# Side chains at a minibinder–toxin interface

The target is a type II toxin-antitoxin system RelE/ParE family toxin from the Erythrobacter/Porphyrobacter group.

Target sequence: MTAATRYSQAARGDLLDIWLHIAADDVTAADNQLGRLEAAVTRLRDFPDIGHHREDAGRSLRVLLQDSFLIIYRHEPDAGVVTIERIVHGSRNLTAIFDA

Starting binder: MNIRKKVRKLLAKLLSFMFSEEDVDPFEDLRKNGGKKIKKFFKKNRSEVEEIKEELKKSKNPDDKKAGKILEKFLKYAE

The two are predicted to dock like this:
Amino acid sequence: MTAATRYSQAARGDLLDIWLHIAADDVTAADNQLGRLEAAVTRLRDFPDIGHHREDAGRSLRVLLQDSFLIIYRHEPDAGVVTIERIVHGSRNLTAIFDA
Amino acid sequence: MNIRKKVRKLLAKLLSFMFSEEDVDPFEDLRKNGGKKIKKFFKKNRSEVEEIKEELKKSKNPDDKKAGKILEKFLKYAE
Repeated sequence: MTAATRYSQAARGDLLDIWLHIAADDVTAADNQLGRLEAAVTRLRDFPDIGHHREDAGRSLRVLLQDSFLIIYRHEPDAGVVTIERIVHGSRNLTAIFDA
Repeated sequence: MNIRKKVRKLLAKLLSFMFSEEDVDPFEDLRKNGGKKIKKFFKKNRSEVEEIKEELKKSKNPDDKKAGKILEKFLKYAE
């Protein structure tokens, strides 16, 4: 059974920021990067628990790496929902992510 | 207001403009509509964006200069 996906306001901002930085030079490349990120989120709908569990970061928080980006998400199995919380470049530390 | 706050405020306006419909998948929305929406936003807000772009380009911070170049490219895209 496929989980529903939701996106935090922060994750929507992250997606826009990613798209803007690439699209300024090459819209096709920006769309391709979003396509790869979208494919990773599609895998999470089918297999919500494939990301690394982060016990010290909170209850249901998980992290999946796609290219140079970390997809930070929660899975709520009782609701059948995956919530995408952040999508960030892998060089950023996790403290900075949660402070934003 | 410092330039970082001005940029954050501009990005918040842009975010609200780009994702006004909560039920739409943001990946699909950006791919289908992103170009048209960004043109409309930059036309509507040209004066504010021009001011922020010029201030960013004067900064000694390389990330600010990069952001200014990005704004400049979208201003030309929206012409």

Every structure here is modelled, and every verdict on binding is a prediction drawn from those models rather than a measurement.

## The binder's N-terminus and second helix

How does N2S, at a binder loop residue with no lasting target contact, affect binding?

Predicted binding is essentially unaltered. Ser2 finds no steady partner either, and the starting binder remains the template, the best design so far.

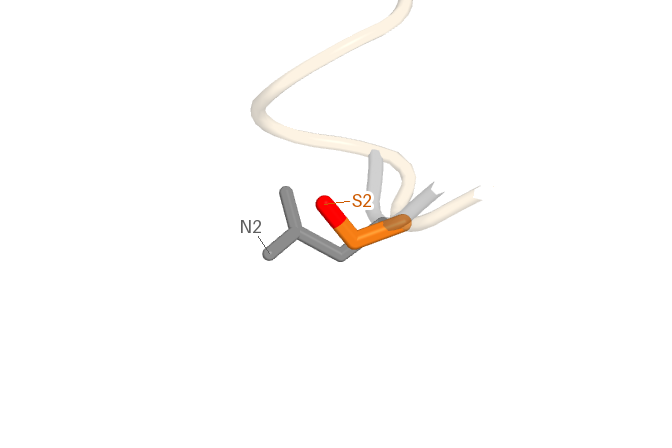
N2S, with the old binder overlaid on the new pose: old side chain gray, new orange, and no target residue (otherwise blue) near enough to draw. The close-ups each come from a single predicted structure, whose polar contacts are dashed; the description keeps to bonds found in a majority of the models.

Suppose R31N replaces the binder arginine that touches the target's Asp31 and forms a salt bridge with its Glu38. Is that an upgrade?

No, a predicted downgrade. Asn31 hydrogen-bonds to the same glutamate, probably a poor substitute for pairing opposite charges.

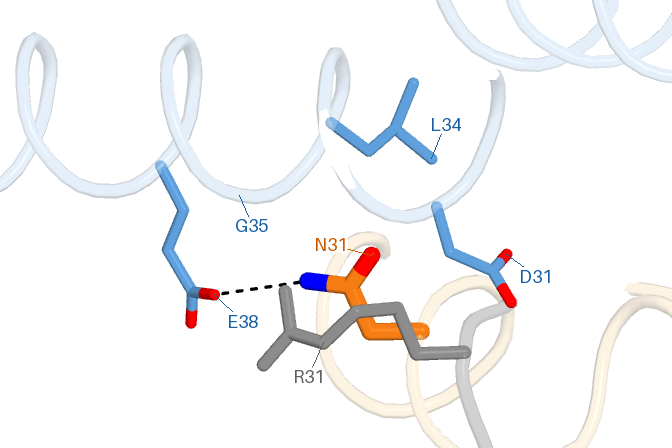
R31N beside the target's Asp31, Leu34 and Glu38.

The binder's Phe27 nestles among the target's Tyr7, Leu15, Leu34, Leu37, Glu38 and Val41. Does F27K make a stronger or weaker binder?

Far weaker, by prediction. The mutant cannot be placed reliably, likely because this largely hydrophobic pocket resists burying a charge.

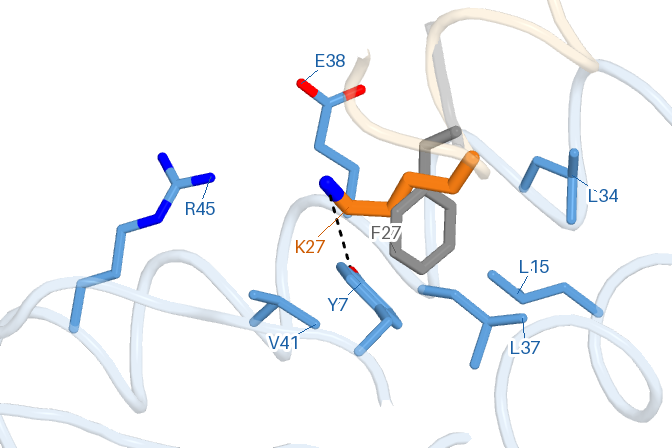
F27K among the target's Tyr7, Leu15, Leu37 and Glu38.

What is the effect of F27Y in that same pocket?

Predicted binding suffers badly, and no dependable pose emerges. Tyrosine adds only a hydroxyl, suggesting that the pocket lacks room or a hydrogen-bond partner for it.

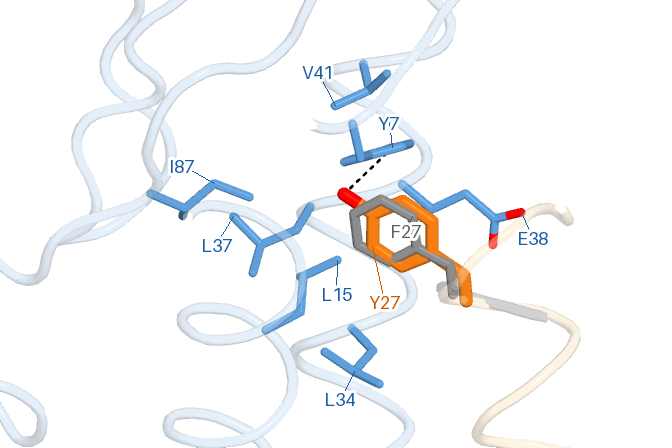
F27Y among the target's Tyr7, Leu37, Val41 and Ile87.

The binder's Leu30 rests against the target's Leu15, Leu16, Trp19 and Leu34. Would L30I be an upgrade?

No, it is modelled as a downgrade. Ile30 keeps all those partners except Leu16. Branching next to the backbone may fit this helical site poorly.

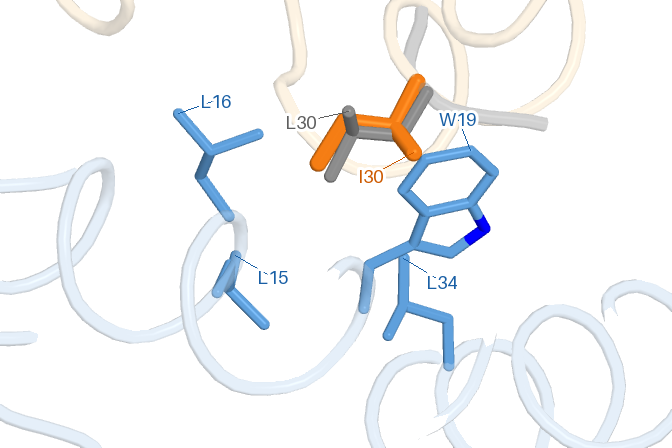
L30I with the target's Leu15, Leu16, Trp19 and Leu34.

If L30E replaces that same leucine, is binding stronger or weaker?

It is expected to be much weaker, with no trustworthy pose. Stripping water from a carboxylate against these oily side chains is probably too costly.

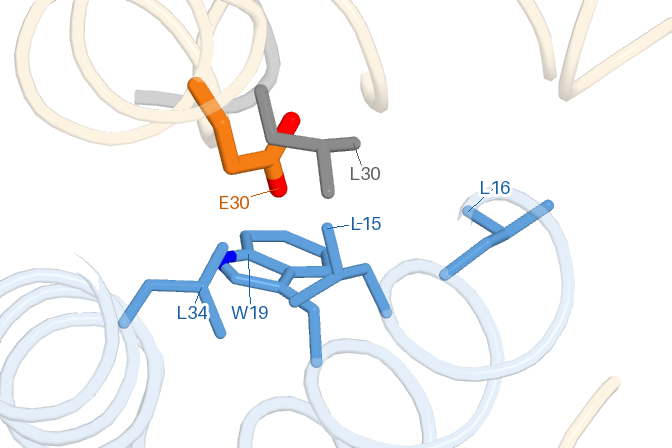
L30E with the target's Leu15, Leu16, Trp19 and Leu34.

## Around the target's His21 and Trp19

Lys66, in the binder's third helix, only grazes the target's His21. What does K66R do?

Computed binding hardly changes, so the swap is not kept. Arg66 hydrogen-bonds to that histidine, perhaps gaining little over bonds to water.

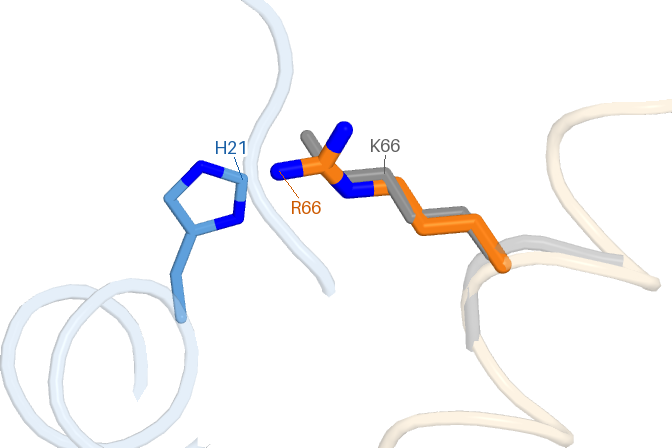
K66R beside the target's His21.

Suppose G34M replaces the binder's second-helix glycine that just brushes the target's Trp19. Is that an upgrade?

No, a large predicted downgrade. Met34 and the binder's Phe74 both gain contact with that tryptophan, but the binder's Leu30 loses the target's Leu15 and Leu16, and its Arg31 loses the target's Asp31. The added bulk may wedge the helix away.

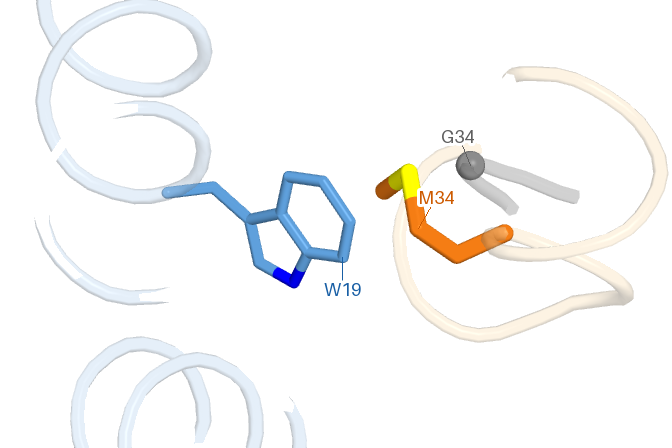
G34M beside the target's Trp19.

## Beside the target's Tyr7

Would F27R, replacing the binder's ring in the pocket lined by the target's Tyr7 and Leu15, strengthen or weaken binding?

Predicted binding is far weaker, and the pose is uncertain. As with lysine and tyrosine, a polar tip seems unwelcome here.

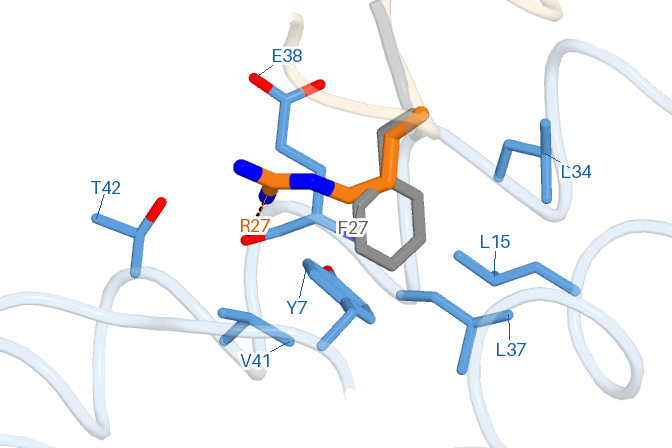
F27R among the target's Tyr7, Leu15, Glu38 and Val41.

Pro26, at the start of the binder's second helix, leans on the target's Tyr7 and Leu15. How does P26M affect binding?

Modelled binding suffers, although Met26 keeps both partners and adds the target's Arg12. Contacts alone do not explain this; proline's rigidity may help shape the start of the helix.

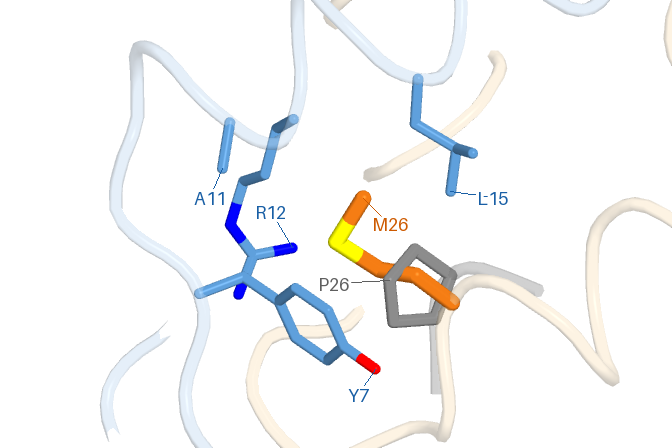
P26M near the target's Tyr7, Arg12 and Leu15.

Would swapping that same proline through P26R be an upgrade?

No, a steep computed downgrade, without a reliable pose. Besides removing proline's constraint, the swap puts positive charge near the target's Arg12, which may repel it.

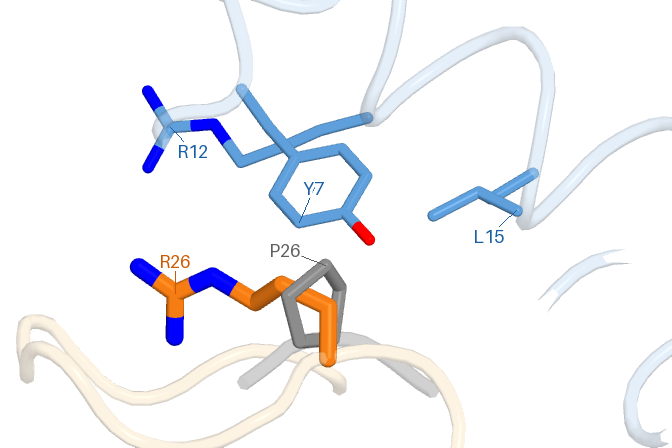
P26R near the target's Tyr7, Arg12 and Leu15.

With P26Y at that site, is the binder stronger or weaker?

Weaker, the prediction says. Tyr26 touches the target's Tyr7 and Arg12, hydrogen-bonding to the latter, but loses the target's Leu15. The new bond apparently cannot replace proline's compact, rigid fit.

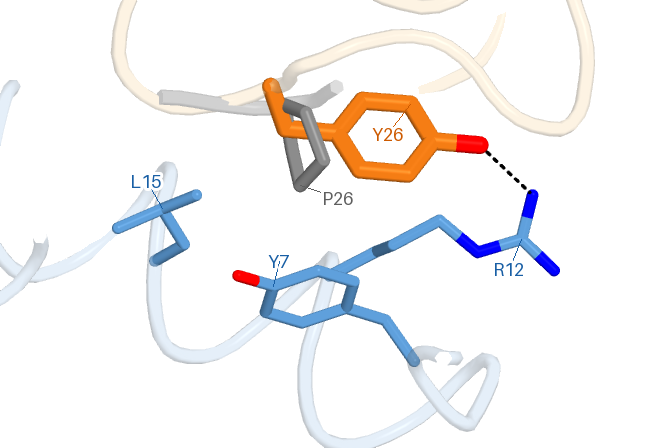
P26Y near the target's Tyr7, Arg12 and Leu15.

## Along the target helix bearing Arg12 and Leu20

Leu11, in the binder's first helix, scarcely reaches the target's Leu20. What is the effect of L11R?

Predicted binding improves, and this mutant becomes the template. On the target, Asp17 forms a salt bridge with the new arginine, the Gly13 backbone accepts a hydrogen bond, and Phe98 makes contact. Turning a marginal hydrophobic contact into matched polar ones likely explains the gain.

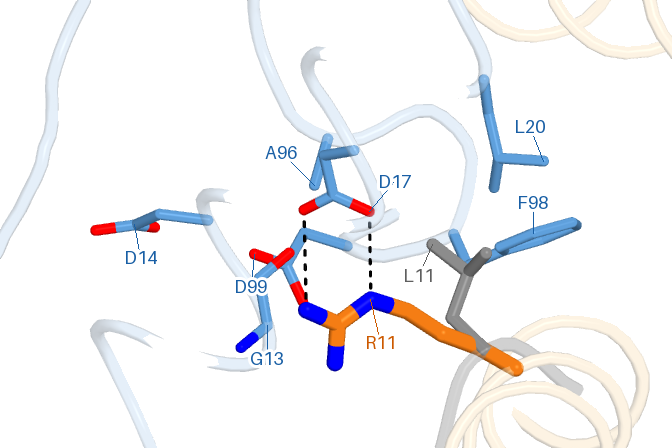
L11R with the target's Gly13, Asp17, Leu20 and Phe98.

Suppose V24F replaces the binder's loop valine that skims the target's Arg12. Is that an upgrade?

No, more of a wash in the model, and the template stands. Phe24 makes a backbone hydrogen bond to that arginine, but its ring seems to find nowhere useful to sit.

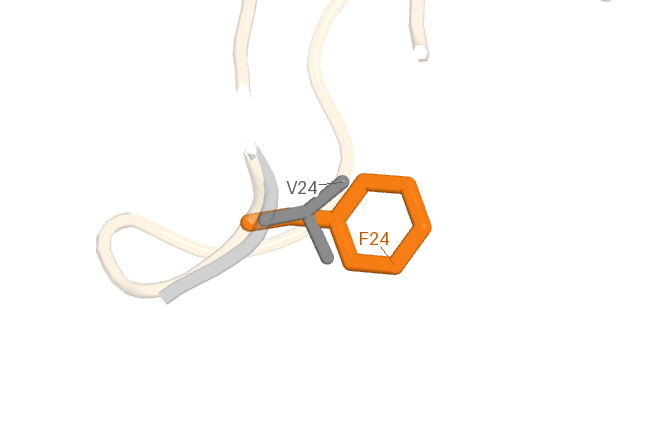
V24F, with no target residue near enough to draw.

The binder's Leu30 still meets the target's Leu15, Leu16, Trp19 and Leu34. Does L30M give a stronger or weaker binder?

Stronger, by prediction, so it joins L11R in the template. Of those partners Met30 keeps only Trp19 and Leu34, while the binder's Phe74 gains the target's Trp19 and its Leu15 regains the target's Gly13. A flexible, unbranched, nonpolar chain may let the surrounding interface settle better.

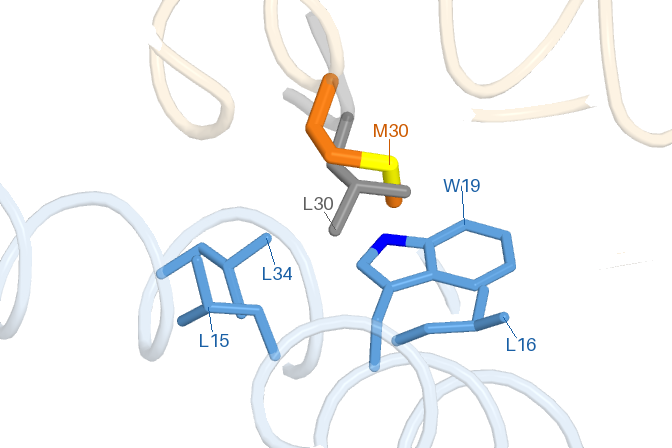
L30M with the target's Leu15, Leu16, Trp19 and Leu34.

## The binder's third helix

The binder's Asp63 has no consistent target contact. What does D63E do to binding?

The predicted effect is neutral, and the swap is left out. Glu63 also lacks a steady partner, so its extra length probably matters little.

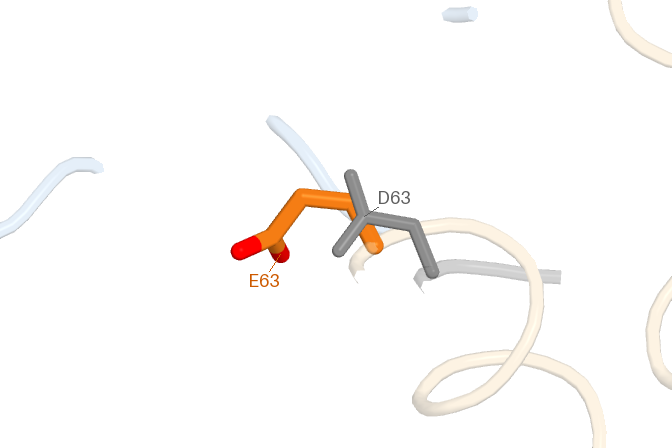
D63E, with no target residue within drawing range.

The binder's Tyr77 lightly touches the target's Val27. Would Y77R be an upgrade?

No, computed binding is comparable, so the template stays. Arg77 hydrogen-bonds to the backbone of the target's Ala23 and Ala24 and rests on the latter. The cost of immobilising a long side chain may cancel the benefit.

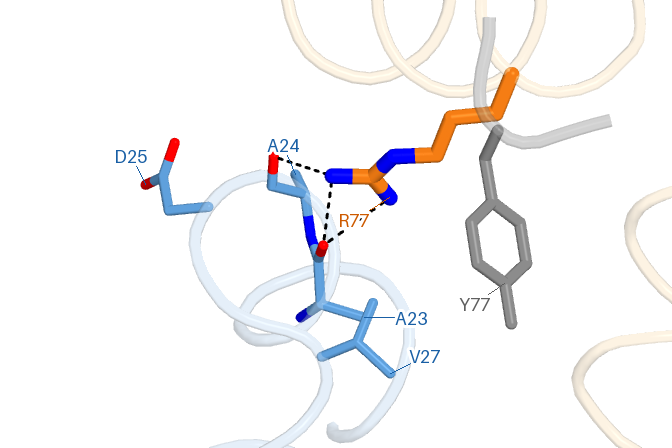
Y77R near the target's Ala23, Ala24 and Val27.

The binder's Phe74 lies against the target's Trp19, Leu20, Ala23 and Ala24. Is F74W a stronger or weaker binder?

Much weaker, as modelled. Trp74 keeps those partners except Ala24, a small change for so large a drop. The bigger ring may fit this surface poorly.

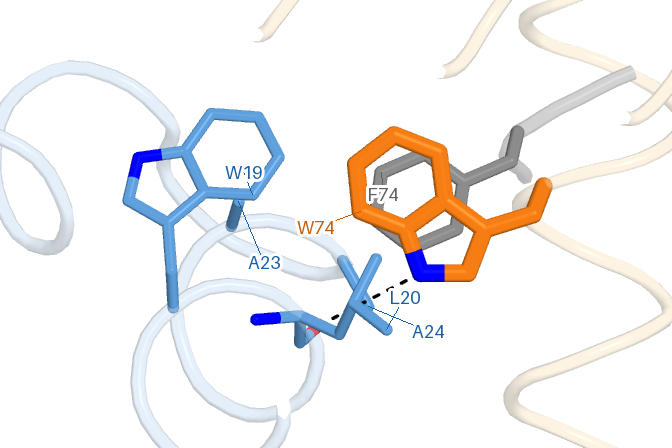
F74W against the target's Trp19, Leu20, Ala23 and Ala24.

## The whole interface

The best design is L11R+L30M, predicted to bind far better than the starting binder, with a confidently modelled interface.

Final sequence: MNIRKKVRKLRAKLLSFMFSEEDVDPFEDMRKNGGKKIKKFFKKNRSEVEEIKEELKKSKNPDDKKAGKILEKFLKYAE

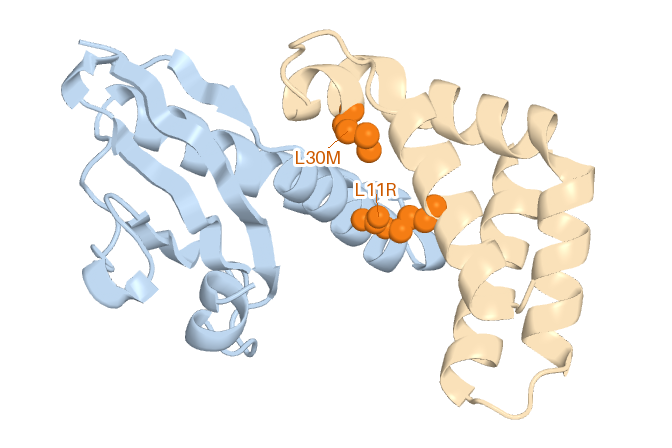
The final complex, target pale blue and binder pale orange, with the L11R+L30M side chains as orange spheres.

The predictions favor a closely fitted hydrophobic core on the binder: phenylalanine at 27 in the pocket between the target's Tyr7 and Val41, proline at 26, methionine at 30 against the target's Trp19 and Leu34, and phenylalanine at 74. Position 34 appears to need something small, though only methionine is compared with its glycine. The binder's Leu14, Leu15, Phe19, Ile38 and Ile70 add packing but are untested.

Around that core, they favor binder arginines at 11 and 31, paired with the target's Asp17 and Glu38. The binder's Lys73, also untested, pairs with the target's Asp25.

They argue against charge at binder positions 26, 27 and 30, even a hydroxyl at 27, isoleucine at 30, and extra bulk at 26, 34 or 74. New hydrogen bonds from peripheral positions 24, 66 and 77 bring no clear predicted gain.